Biochemist: The target is an ester cyclase, and the site spans helices, loops and a short stretch of strand.

Its sequence is: MSSDAIKAVVRRFNEEVIAKGDRASFDALIHPDFVNRSAPAGAPDGPESLWNTFEHVLRPALGELRVTIHDQVAEGDKVTTRKTVSGTHVGTLLGMEATWRAVAIDVIDIVRVVDGRYAEHWGLNTLAAVLAQLKN

The starting minibinder, 89 residues long, is: SRTVYRVQLAFELLPFELLTIDERLVTLEVLSNSLENVDFSNSPEVLEEAKVQLEKIFEIADEDIEAGEVSEEFEEVVEELKEWVEENQ

What kind of evidence do we have?

Structural biologist: Every structure and outcome here is computed, and none is measured in an assay. Each variant is compared with the working design, the best binder so far.

Biochemist: What does the replacement R2I do, in the binder's opening loop?

Structural biologist: Predicted binding is about the same, so R2 stays. Arginine and isoleucine both rest against the target's H56, suggesting that this contact needs no charge.

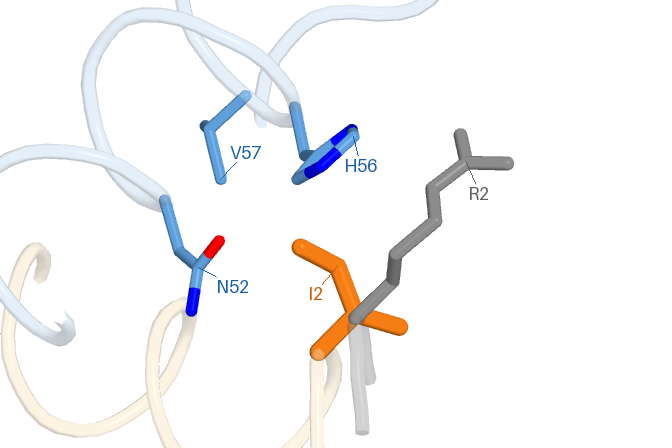
R2I near target N52, H56 and V57, with the old side chain gray, the new one orange and target residues blue. Throughout, dashed lines are the polar contacts of just the one model drawn; the text follows the consensus of the predictions, so the two can differ.

Biochemist: And E29D, in the binder's second helix?

Structural biologist: It scores below the working design. E29 forms a salt bridge with the target's K135, while the variant has no reliable placement. Aspartate keeps the charge but is one carbon shorter, so reach may matter.

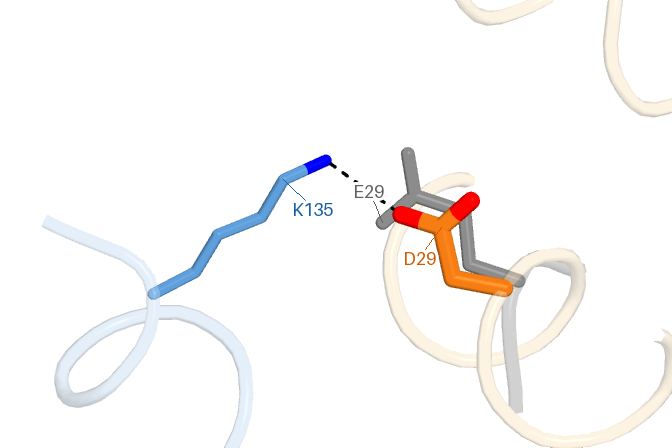
E29D beside target K135.

Biochemist: What about Y5S, in the first helix?

Structural biologist: Computed binding goes down. Tyrosine lies against target S49 and N52 and hydrogen-bonds to the latter. The new contacts are uncertain, but serine's hydroxyl probably cannot make up for the missing ring.

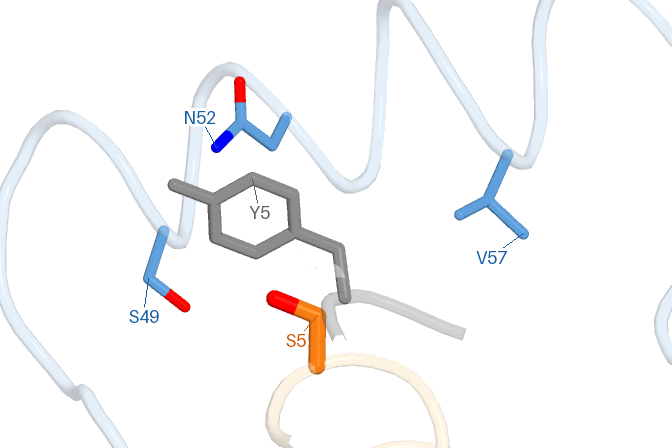
Y5S with target S49, N52 and V57.

Biochemist: How does L13V fare, further along that helix?

Structural biologist: It is predicted to bind more weakly. Leucine meets the target's nonpolar L127 and A128. The variant cannot be placed with confidence, though the shorter valine plausibly fills that space less well.

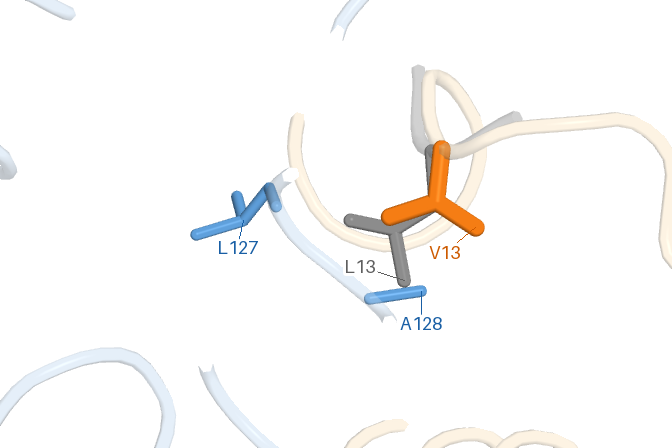
L13V beside target L127 and A128.

Biochemist: Suppose L13H comes with V26I, in the second helix?

Structural biologist: Predicted binding is far weaker, with no dependable arrangement. Histidine brings polarity to leucine's nonpolar patch, and isoleucine adds bulk where valine meets target L131 and A132. Either could be responsible.

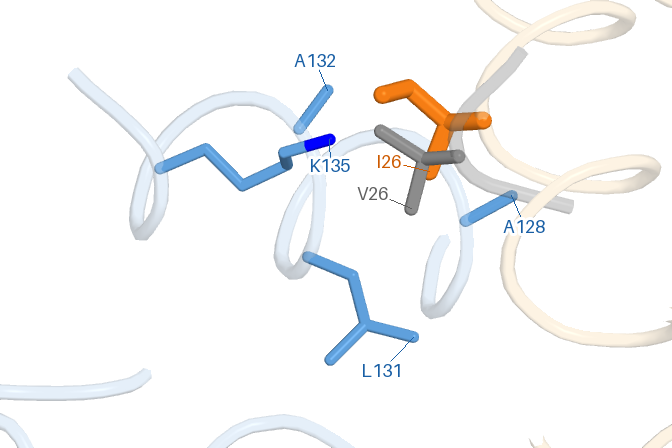
V26I among target A128, L131, A132 and K135.

Biochemist: And V26F alone?

Structural biologist: That scores far below the working design. Valine sits against the target helix bearing L131 and A132, where an aromatic ring probably lacks room, although the variant's geometry is unresolved.

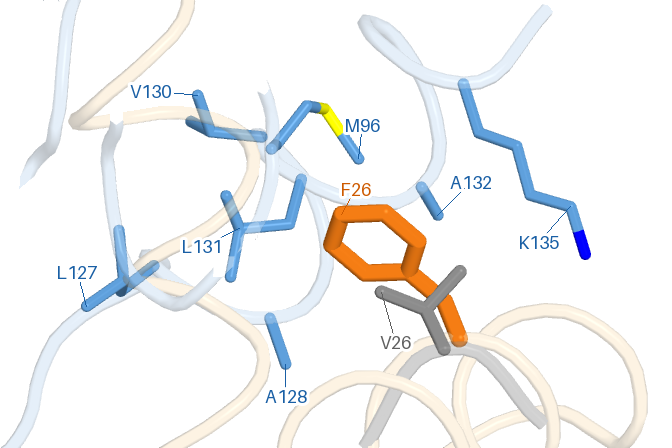
V26F laid onto the earlier pose, near target A128, L131, A132 and K135.

Biochemist: What happens with L9A in the first helix and D22E in the second?

Structural biologist: The pair is predicted to bind much more tightly, and both enter the working design. L9 touches target T53, V57 and L94, whereas alanine keeps only V57. Binder residue 22 just grazes target A132 in either form.

The binder also shifts. Its E12 gains a hydrogen bond to target T53, and its L14 reaches target L94 and L127, while some contacts with the target loop at S38, P40 and P44 disappear. A smaller residue 9 may let the helix settle differently, but neither replacement is tested alone.

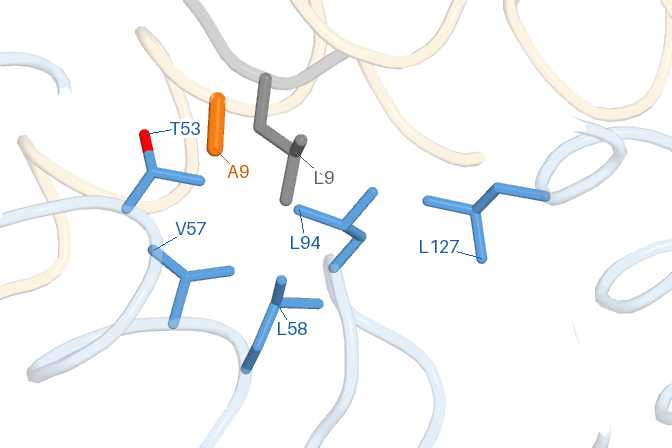
L9A with target T53, V57, L58, L94 and L127.

Biochemist: From there, what does E29A do?

Structural biologist: Computed binding drops sharply, and no trustworthy complex emerges. Alanine cannot form the salt bridge to target K135. Taken with E29D, this suggests that both charge and length count.

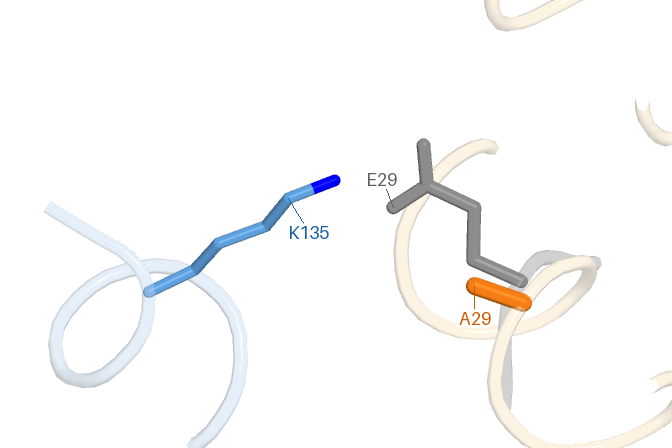
E29A beside target K135.

Biochemist: How about L13S with E49D, in the third helix?

Structural biologist: The variant is far inferior by the score, and its placement is uncertain. In the working design, L13 contacts target L127, and E49 lies against target A43 and P44. Both side chains shorten, so the cost cannot be assigned to either.

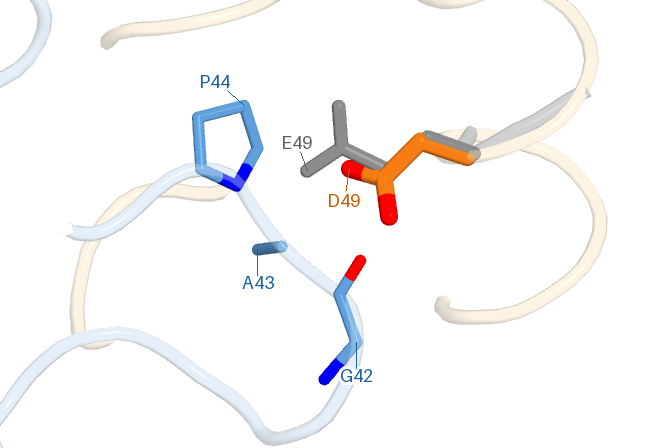
E49D laid onto the earlier pose, near target G42, A43 and P44.

Biochemist: And L13S with S34M, in the second helix?

Structural biologist: Predicted binding is again much weaker, without a convincing fit. S34 only brushes target L94 and G95. The shared L13S makes lost nonpolar packing a likely cause, but methionine's own effect is unknown.

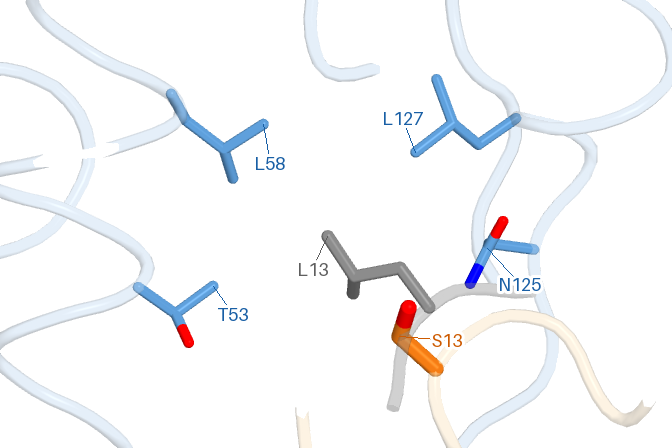
L13S laid onto the earlier pose, among target T53, L58, N125 and L127.

Biochemist: What of L19M, in the loop after the first helix?

Structural biologist: It scores about level, so L19 stays. Both hydrophobic side chains cover target A128. A hydrogen bond appears between the binder's L13 backbone and target N125, with no evident benefit.

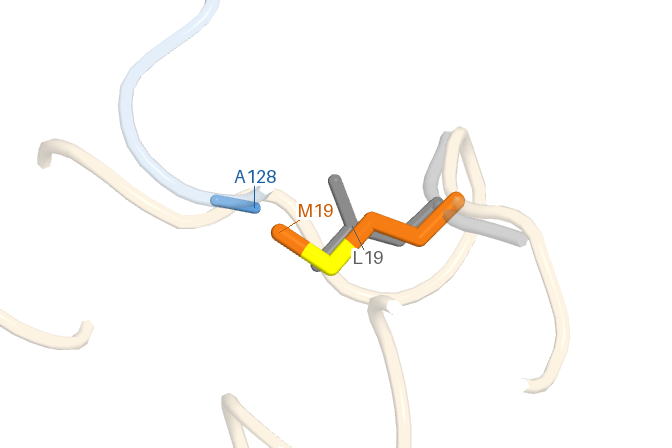
L19M beside target A128.

Biochemist: What if L13N and V26F are combined?

Structural biologist: Computed binding goes down steeply, leaving the new contacts unclear. Asparagine puts an amide where leucine meets target L127, and phenylalanine may crowd target L131 and A132. V26F is already costly alone, so asparagine's share is uncertain.

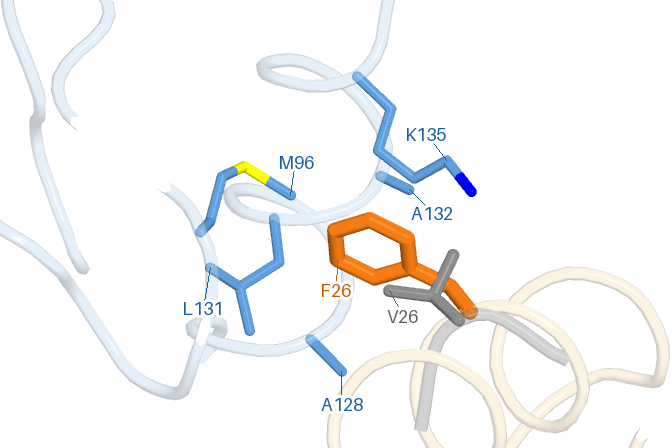
V26F laid onto the earlier pose, near target M96, L131, A132 and K135.

Biochemist: And E12D in the first helix with Q53R in the third?

Structural biologist: They are predicted to bind far more weakly, with no settled orientation. E12 hydrogen-bonds to target N36 and T53, while Q53 rests on target P40 and bonds to the backbone of target A41. A shorter acid or a longer, charged arginine could each upset these interactions.

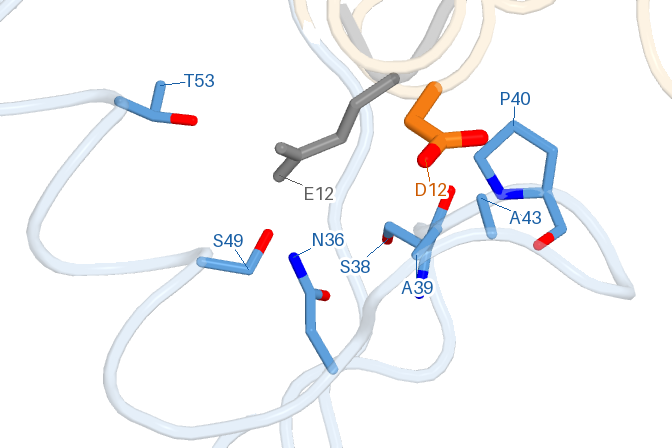
E12D laid onto the earlier pose, near target N36, S38, A39 and T53.

Biochemist: What does Y5V give?

Structural biologist: It scores far below the working design. Tyrosine now spans target N52 and H56, but valine retains only N52. As with serine, the ring's reach and surface seem to be missed.

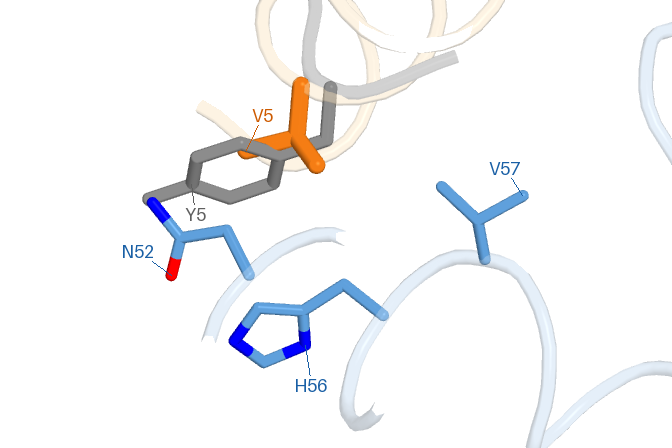
Y5V with target N52, H56 and V57.

Biochemist: How about the neighbouring replacement, R6D?

Structural biologist: Computed binding goes up, and D6 is carried forward. Arginine lies against target T92, whereas aspartate only skims target V57 and L94. The binder's L13 backbone gains a hydrogen bond to target N125, but that also occurs with L19M, so the contacts do not clearly explain the gain.

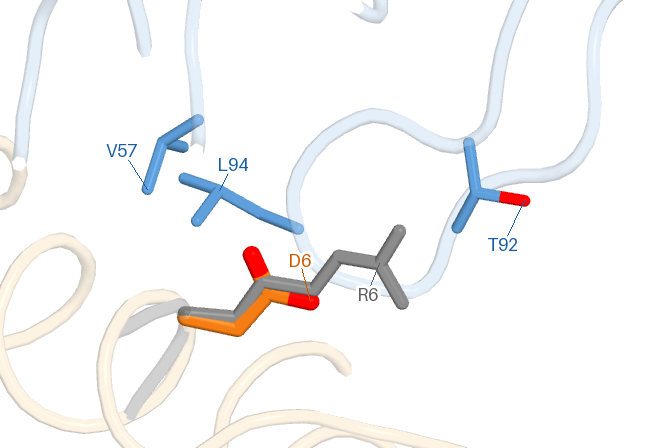
R6D near target V57, T92 and L94.

Biochemist: And S34L?

Structural biologist: Predicted binding is stronger, and L34 is kept. Serine hardly reaches the target's L94, while leucine packs against it, probably burying more nonpolar surface. The binder's L13 also picks up target L58.

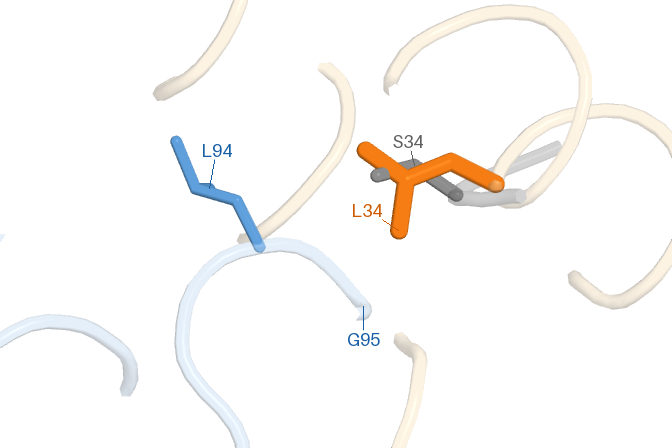
S34L beside target L94 and G95.

Biochemist: Which design ranks highest overall?

Structural biologist: The one carrying R6D, L9A, D22E and S34L. It scores far above the start, and its interface is confidently predicted.

Its sequence is: SRTVYDVQAAFELLPFELLTIEERLVTLEVLSNLLENVDFSNSPEVLEEAKVQLEKIFEIADEDIEAGEVSEEFEEVVEELKEWVEENQ

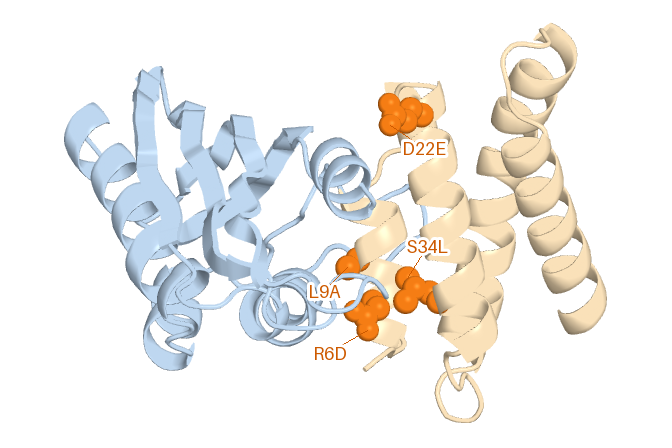
The final complex, with the target pale blue, the binder pale orange and side chains that differ from the start as orange spheres.

Biochemist: So what does this target want from a binder?

Structural biologist: The predictions favor closely fitted nonpolar contacts: binder L13 against target L58 and L127, a compact V26 against target L131 and A132, and binder L14 and L34 against target L94. Around these, they favor the binder's Y5 ring over target N52 and H56, and a full-length glutamate at 29 for target K135.

The modelled hydrogen bonds from binder E12 and Q53 to target N36 and A41 look worth keeping, though those positions change only together. Likewise, binder A9 and E22 are favored as a pair. Aspartate is preferred to arginine at 6, while positions 2 and 19 tolerate the replacements tried.

The predictions argue against small side chains at 5, shorter ones at 29, an aromatic ring at 26, and a shorter or, probably, polar residue at 13.